The target is the ethyl tert-butyl ether degradation protein EthD, from Pseudomonadota.

Target sequence: MLKQIVLLKRRPGMTMEEFKDYYENVHSKLGEKYMPLARRYFRRYVCPEPNPITRQVEELDFDVVMEIWWDSREDFESTMESIGSGEIHRLFVEDEKKIFDRHSNRVFTVEEKESVMDRSWEGC

Starting minibinder: RLTADEAKARYRAAPPSERSEVVRQAAEVFRELIEELRALRASGDATADEREDALDETYGFGYSYLLFLKSHGSPDLPAYARLFEAFQRSQ

Predicted structure:
């Protein structure tokens, strides 16, 4: 499983309510239509918590953690190839300009390590 | 000017013996886009949005055709990849 993560910031002048409405009702629909090989597609909207040192709730450099899960790098690359040119690419770019502060985008994949958590002591 | 989608279509339509020439032609289009981007950046007349759009078009052609050649197992992939990597480093 290849997990692609994108940190995204809303366009200046947009409220979080406007951002969520546009993303869920408009922009995400492009992804659903043009990324049929994606296994999972998430928008994880950030709910800031107090910084554990300063105890202040500060504005973060991103408003959403977007994730796309691909079964393979081949599926990811096939999709990037198909949406990376022509009219489909233009549709994505023009829509991105309406919703995101595009220079704030950060794209990466992760190496995942998972702990097995034992909750059996709970309640003893 | 030849688009990335047209370049892909020409590759698919070409018999295997002609595909290296099709890739060379696509590489020439990509080089032209790179030079136009450089000229636009140097001119001082372009807006930030115009520079971003030009970069996006240049990168889009370069990267989408790279992935296309990879998916087709093209023997010309290494030469084309070197061109794309040089462009990427210049950014």
């Amino acid at each position: 499983m290849l997990k692609q993560i994108v940190l995204l910031k809303r366009r200046p002048g947009m409220t979080m309510e406007e951002f969520k409405d546009y993303y869920e009702n408009v922009h995400s629909k492009l992804g659903e239509k043009y990324m049929p090989l994606a296994r999972r597609y998430f928008r994880r909207y950030v709910c800031p918590e107090p910084n554990p040192i300063t105890r202040q709730v500060e504005e973060l450099d991103f408003d959403v953690v977007m994730e796309i899960w691909w079964d393979s790098r081949e599926d990811f690359e096939s999709t990037m190839e198909s949406i990376g040119s022509g009219e489909i690419h233009r549709l994505f770019v023009e829509d991105e300009k309406k919703i995101f502060d595009r220079h704030s985008n950060r794209v990466f994949t992760v190496e995942e390590k998972e702990s097995v958590m034992d909750r059996s002591w709970e309640g003893c | 000017r030849l688009t990335a989608d047209e370049a892909k279509a020409r590759y698919r339509a070409a018999p295997p013996s002609e595909r290296s020439e099709v890739v060379r032609q696509a590489a020439e289009v990509f080089r032209e886009l790179i030079e136009e981007l450089r000229a636009l950046r140097a001119s001082g007349d372009a807006t930030a949005d115009e520079r971003e759009d030009a970069l996006d078009e240049t990168y889009g052609f370069g990267y989408s055709y790279l992935l296309f050649l990879k998916s087709h197992g093209s023997p010309d992939l290494p030469a084309y990849a070197r061109l794309f990597e040089a462009f990427q480093r210049s950014q």

Every complex here is a computed model, and every binding outcome is a prediction drawn from it rather than a measurement.

Our first step is G62F/K70R, and what it does to predicted binding is weaken it sharply. In the starting design, our reference, binder K70 lies against target E77 and forms a salt bridge with it, while G62, also on the binder's third helix, has no lasting contact. The mutant finds no reliable placement on the target. A bulky ring replacing glycine could disturb the binder's own packing, but we cannot tell which mutation is responsible.

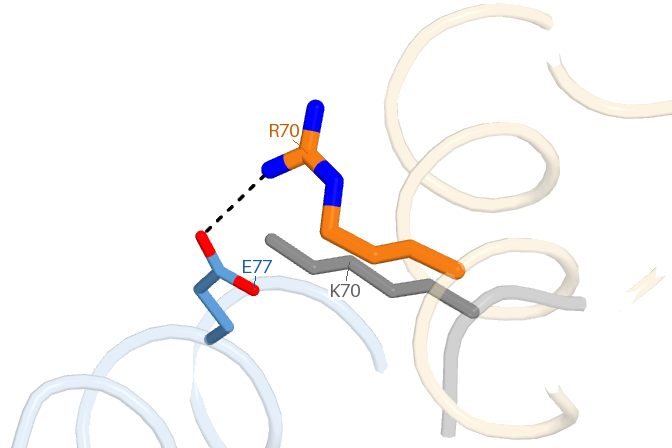
K70R beside target E77, with the old side chain gray, the new one orange and target residues blue, as in all the close-ups. Only one of the repeated predictions is pictured each time, with dashes for its possible hydrogen bonds; the discussion ignores those that don't recur across predictions.

When E52F/L67I is applied, contact with the target is expected to weaken greatly. Binder E52 pairs with target R102 and hydrogen-bonds to H103, and binder L67 nestles against target E77, M80 and E81. Phenylalanine cannot supply those polar interactions, and isoleucine branches closer to the backbone than leucine. Either could explain why the model no longer settles on a binding mode.

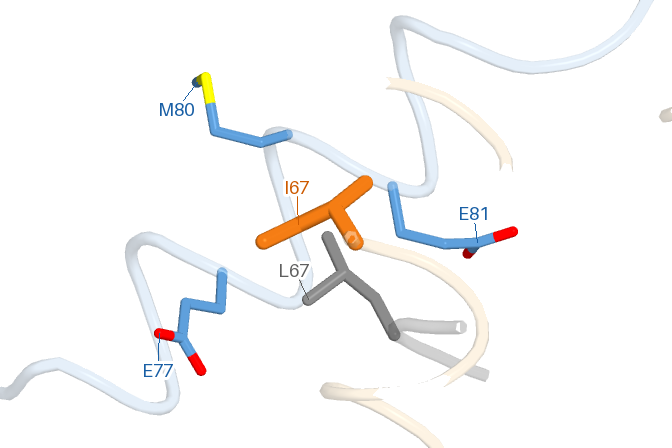
L67I with target E77, M80 and E81.

With A4T/D49E applied, binding is predicted to be enhanced. On the first helix, binder A4 only grazes target S85, whereas the larger threonine rests against it. On the third helix, D49 has no regular partner, but glutamate, one methylene longer, reaches a salt bridge with target K97. Meanwhile, binder D5 and K8 give up their hydrogen bonds to target S85, and binder S64 gains bonds to S85 and the backbone of target E81. The credit belongs to the pair, and both mutations go forward in our new reference.

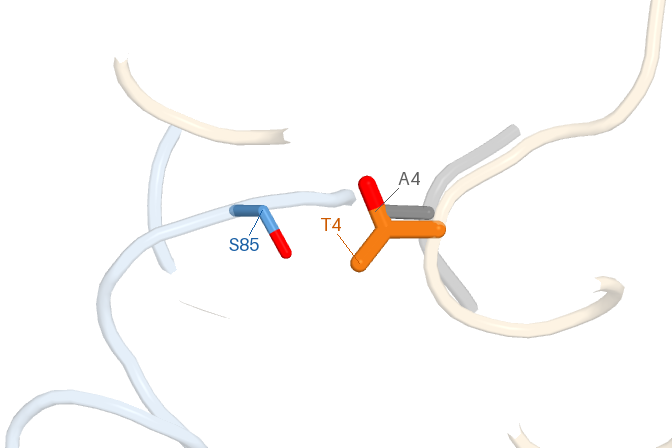
A4T next to target S85.

A quick pass on E52R/K70R: it seems to hurt predicted binding badly. The reference hydrogen-bonds to target H103 through E52 and pairs with target E77 through K70, while the mutant cannot be placed with any certainty. Arginine at 52 would bring a positive charge near target R102, a plausible source of repulsion, though K70R may contribute too.

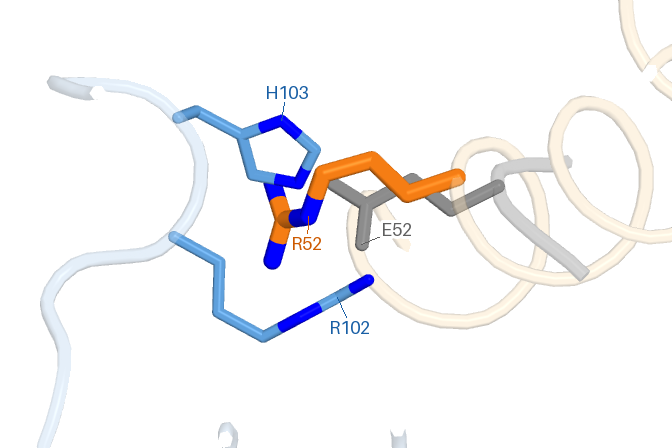
E52R with target R102 and H103.

With S71R, this binder is modelled to grip the target about the same. Binder S71, on the third helix, just brushes target E81, and arginine turns that into a salt bridge. Perhaps the attraction only repays the cost of ordering a long side chain and displacing water. We keep the serine.

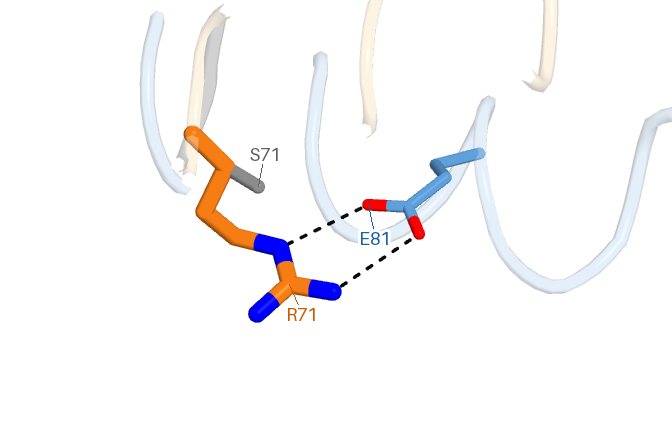
S71R beside target E81.

What E52Q/K70F does to computed binding is weaken it severely, leaving no dependable bound arrangement. Both mutations remove a charge. Glutamine could in principle retain the hydrogen bond from binder position 52 to target H103, but phenylalanine cannot replace the lysine's salt bridge to target E77. Lost charge pairing is a reasonable reading, without singling out either site.

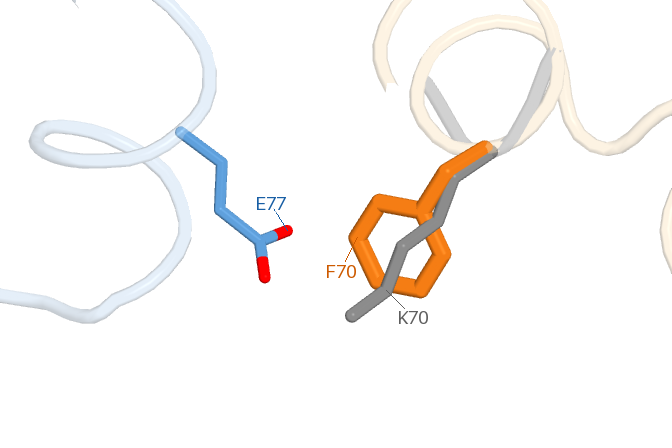
K70F near target E77, with the variant laid onto the reference's pose.

When E49N is applied, predicted binding should persist roughly unchanged. The shorter, neutral asparagine loses the salt bridge to target K97 and finds no other stable partner. That bridge therefore looks dispensable here, which cautions us against assigning it the earlier gain from A4T/D49E. The reference retains E49.

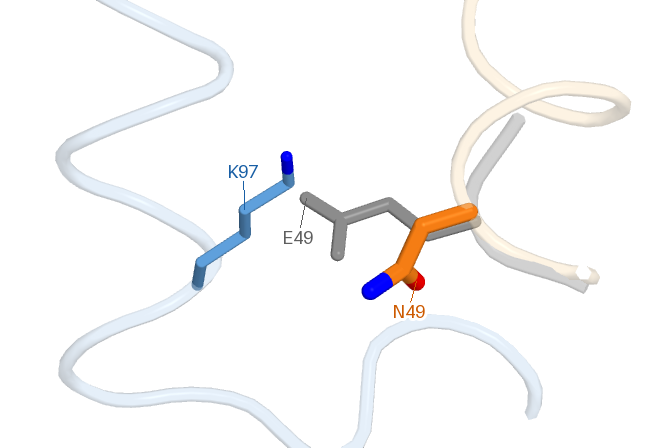
E49N and target K97.

With K8E/L67Q applied, binding is predicted to be much reduced, and the binder's position becomes uncertain. Binder K8 reaches from the first helix to target E81, lying along it, pairing with its charge and hydrogen-bonding to its backbone. Glutamate would set acid against acid. Glutamine at 67, meanwhile, puts a polar amide where leucine meets target E77, M80 and E81. Either could be costly.

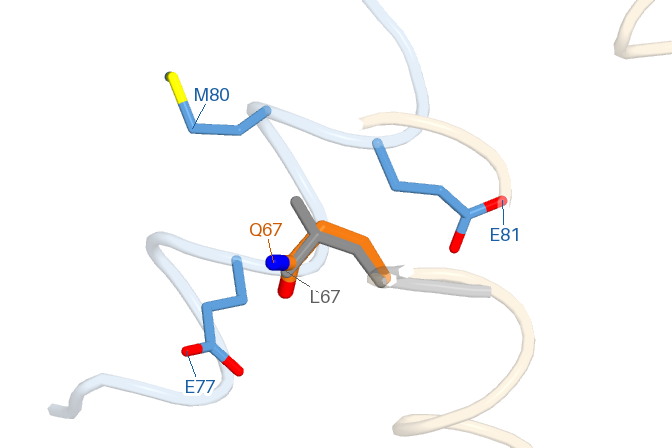
L67Q among target E77, M80 and E81, with the variant superimposed on the reference's pose.

A quick look at E52R/D56F: it seems to do heavy damage to modelled binding. Binder D56, a turn along the third helix from E52, sits against target H89 and hydrogen-bonds to it. Phenylalanine adds bulk and cannot make that bond, while E52R again reverses the charge facing target H103. No convincing complex emerges, so the two effects remain entangled.

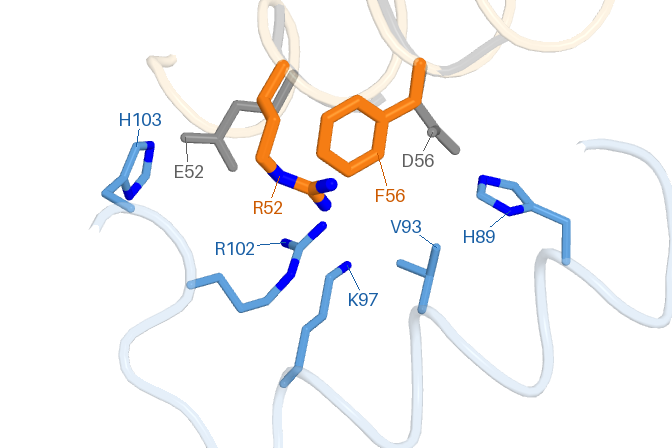
D56F and E52R laid onto the reference's pose, with target H89, V93, K97, R102 and H103.

With E52D/S64G, this binder is expected to grip the target about as well as the reference. The shorter acid at 52 keeps the hydrogen bond to target H103, and binder E49 now also leans against target K97. Glycine at 64 loses the serine's hydrogen bonds to target S85 and the E81 backbone, and scarcely reaches E81. The mutations might both be neutral, or they might cancel. The reference stays.

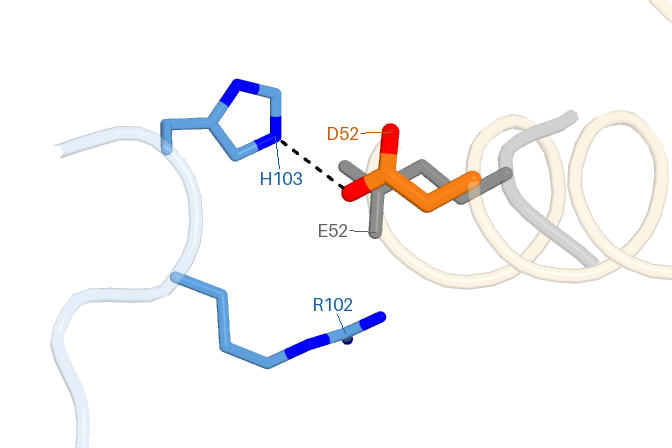
E52D, from the double mutant, with target R102 and H103.

What E52D alone does to predicted binding is strengthen it. Binder D52 holds the hydrogen bond to target H103, and binder E49 again settles against target K97, this time with S64 intact. A shorter, less flexible acid may make the same bond at a lower cost. Comparing this step with the previous one suggests that S64G cancels the benefit, so the serine appears worth having. E52D joins the reference.

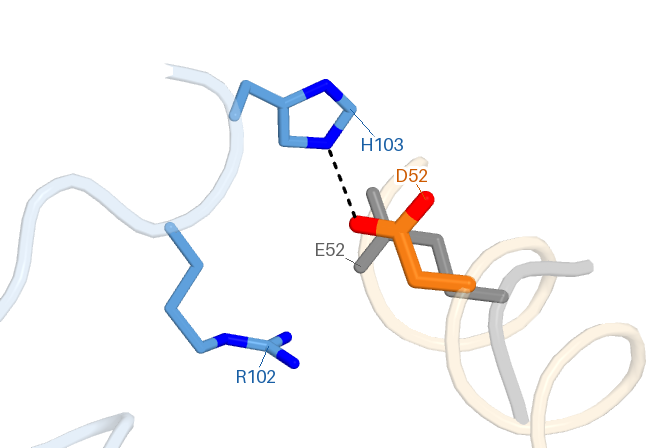
E52D on its own, with target R102 and H103.

When D56Y is applied, the computed hold on the target weakens greatly. Tyrosine spreads across target H89, V93 and R102 and hydrogen-bonds to E96, but the aspartate's hydrogen bond to H89 is gone. Elsewhere, binder D5 and K8 regain bonds to target S85, and binder D52 rests against target H103, while binder E49 loses its packing on target K97. All that new contact fails to compensate, which suggests that position 56 needs a small acid more than extra surface.

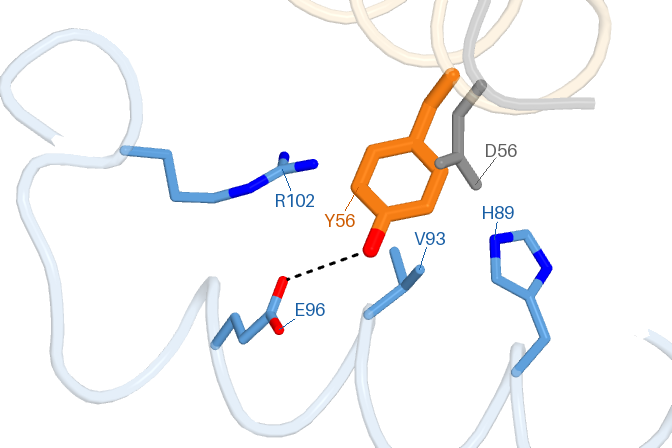
D56Y with target H89, V93, E96 and R102.

With V29A applied, binding is presumably maintained, going by the model. This position is on the binder's second helix, and neither valine nor alanine makes sustained contact with the target. Trimming it offers the interface nothing evident, and V29 stays.

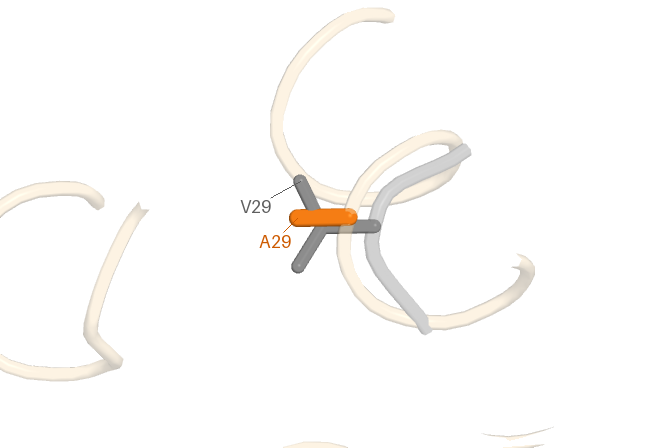
V29A, with no target residue near enough to draw.

A quick pass on S17E/S71R: it seems neutral for predicted binding. Binder position 17, on the second helix, engages the target as neither serine nor glutamate. R71 again replaces a glancing contact with a salt bridge to target E81, again without a clear return. Neither mutation is carried forward.

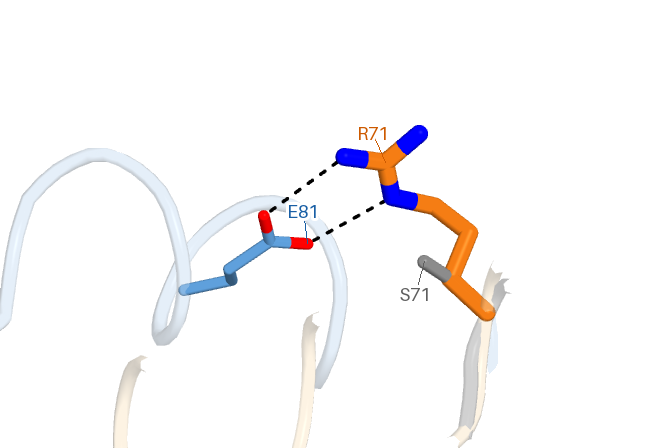
S71R, made alongside S17E, facing target E81.

With L67R, this binder is predicted to grip the target far worse. You might expect arginine to suit the neighboring target acids E77 and E81, yet the binder loses its well-defined placement. Leucine presumably fits against the nonpolar stems of those glutamates and against target M80, a surface that a long, charged side chain would match poorly. Because this mutation comes alone, it points directly to the importance of position 67.

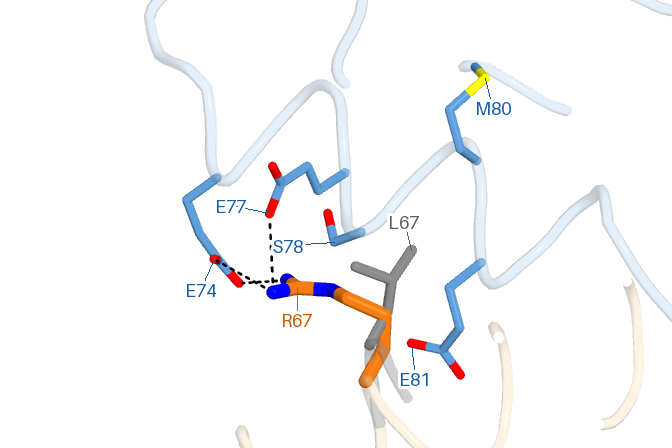
L67R surrounded by target E74, E77, S78, M80 and E81.

What E49Y/D56S does to modelled binding is weaken it substantially. Tyrosine at 49 gives up both packing and charge pairing with target K97 and merely skims target R102. Serine at 56 keeps a hydrogen bond to target H89 but no longer packs against it, and binder D53 ends up near the like charge of target E94. We cannot divide the blame, but a bond to H89 is evidently not enough to protect this pair.

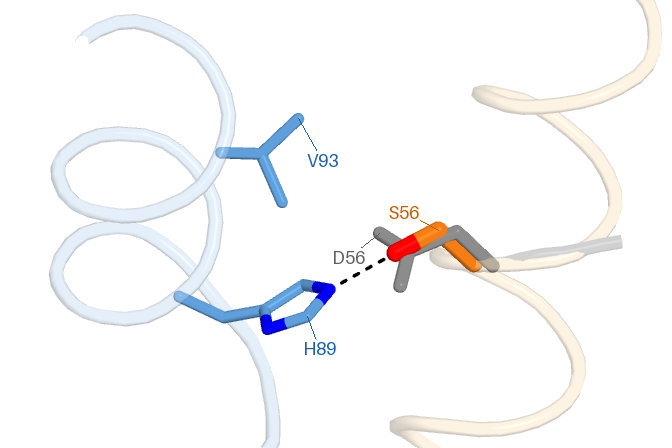
D56S with target H89 and V93.

When A48Q/S71R is applied, binding is expected to remain much as it is. Binder A48, on the third helix, has no consistent contact, and glutamine only just reaches target H103. R71 makes its familiar salt bridge with target E81. These additions appear too marginal to matter, and the reference is unchanged.

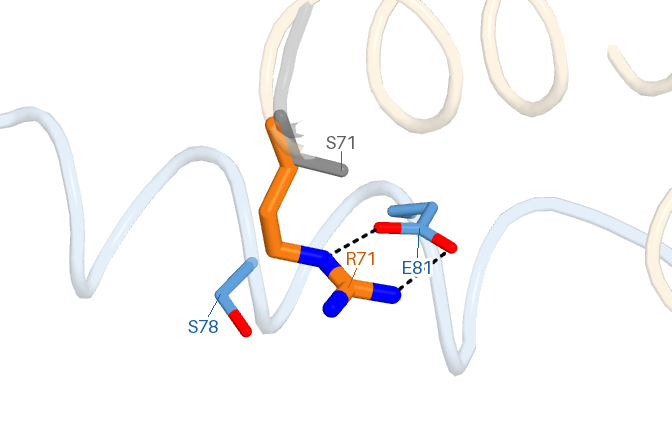
S71R, made alongside A48Q, with target S78 and E81.

With S71R applied by itself, now on the reference containing D52, predicted binding is maintained. Once more, the serine's light touch on target E81 becomes a salt bridge. Binder K8 already pairs with that glutamate, so a second positive partner may have little to add. S71 remains.

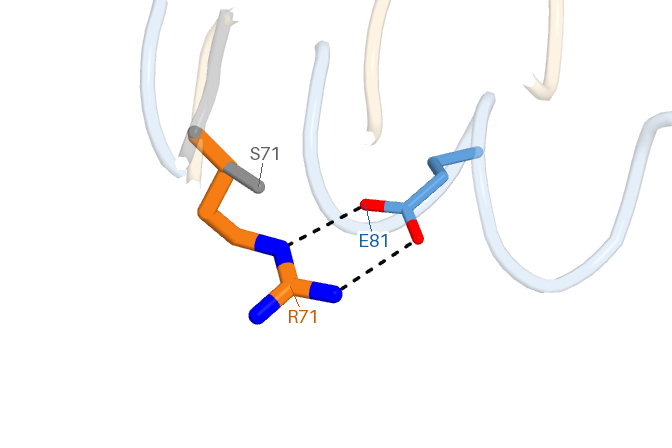
S71R as a single mutation beside target E81.

A quick look at A48Q/Y63R: it seems to leave computed binding about level. Binder Q48 again grazes target H103. At 63, further along the third helix, tyrosine hardly meets target M80, whereas arginine lies against it, perhaps through its nonpolar stem. The closer contact brings no clear advantage, and neither mutation is kept.

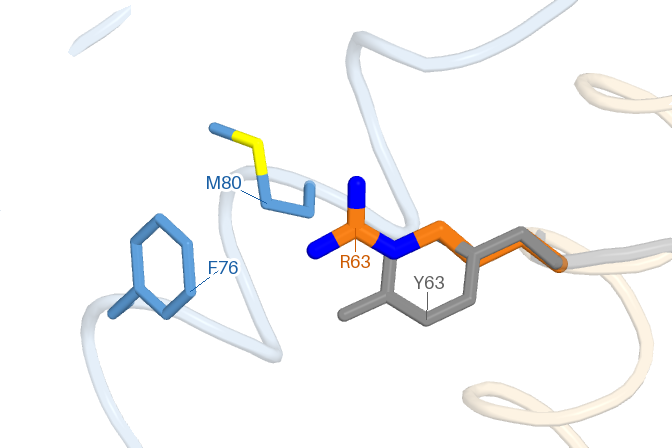
Y63R with target F76 and M80.

The best design overall therefore carries A4T/D49E/E52D. It is predicted to bind far better than the starting design, and its interface is modelled with confidence.

Final sequence: RLTTDEAKARYRAAPPSERSEVVRQAAEVFRELIEELRALRASGDATAEERDDALDETYGFGYSYLLFLKSHGSPDLPAYARLFEAFQRSQ

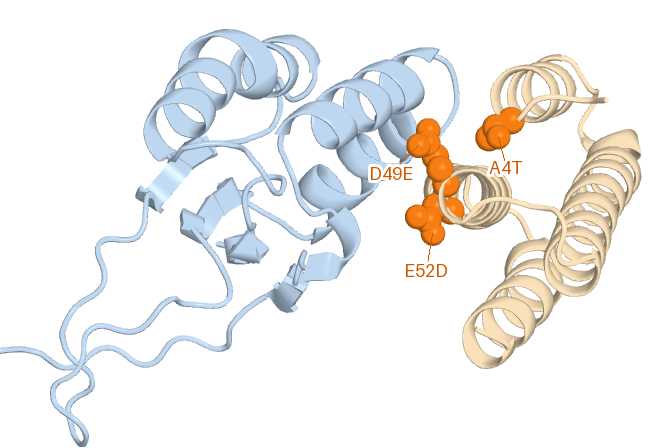
The whole final complex, with the target pale blue, the binder pale orange and the side chains changed by A4T/D49E/E52D as orange spheres.

So what does this target want from a binder? The predictions favor a third helix with two distinct stretches. One is acidic: D52 hydrogen-bonds to target H103, D56 engages target H89, and E49 and D53 pair with target K97. Aspartate is preferred to glutamate at 52, while asparagine is tolerated at 49 in the one background where it is tried.

The other stretch mixes nonpolar and polar contacts. Here the predictions favor leucine at 67 against target E77, M80 and E81, and a small hydrogen-bonding serine at 64 for target S85 and the E81 backbone. Binder F68 rests on target E81 and binder K70 pairs with target E77, though neither is tested alone. The first helix supports this stretch, with T4 against target S85 and a positive K8 at target E81.

The clearest things to avoid, according to the models, are arginine at 67 and tyrosine at 56. Pairs of mutations that remove the acid at 52 or replace K70 also fare badly, although the individual causes are unresolved. Extra contacts from 48, 63 and 71 bring no clear predicted gain, so preserving the size and charge of the central side chains appears to matter more than touching more of the target.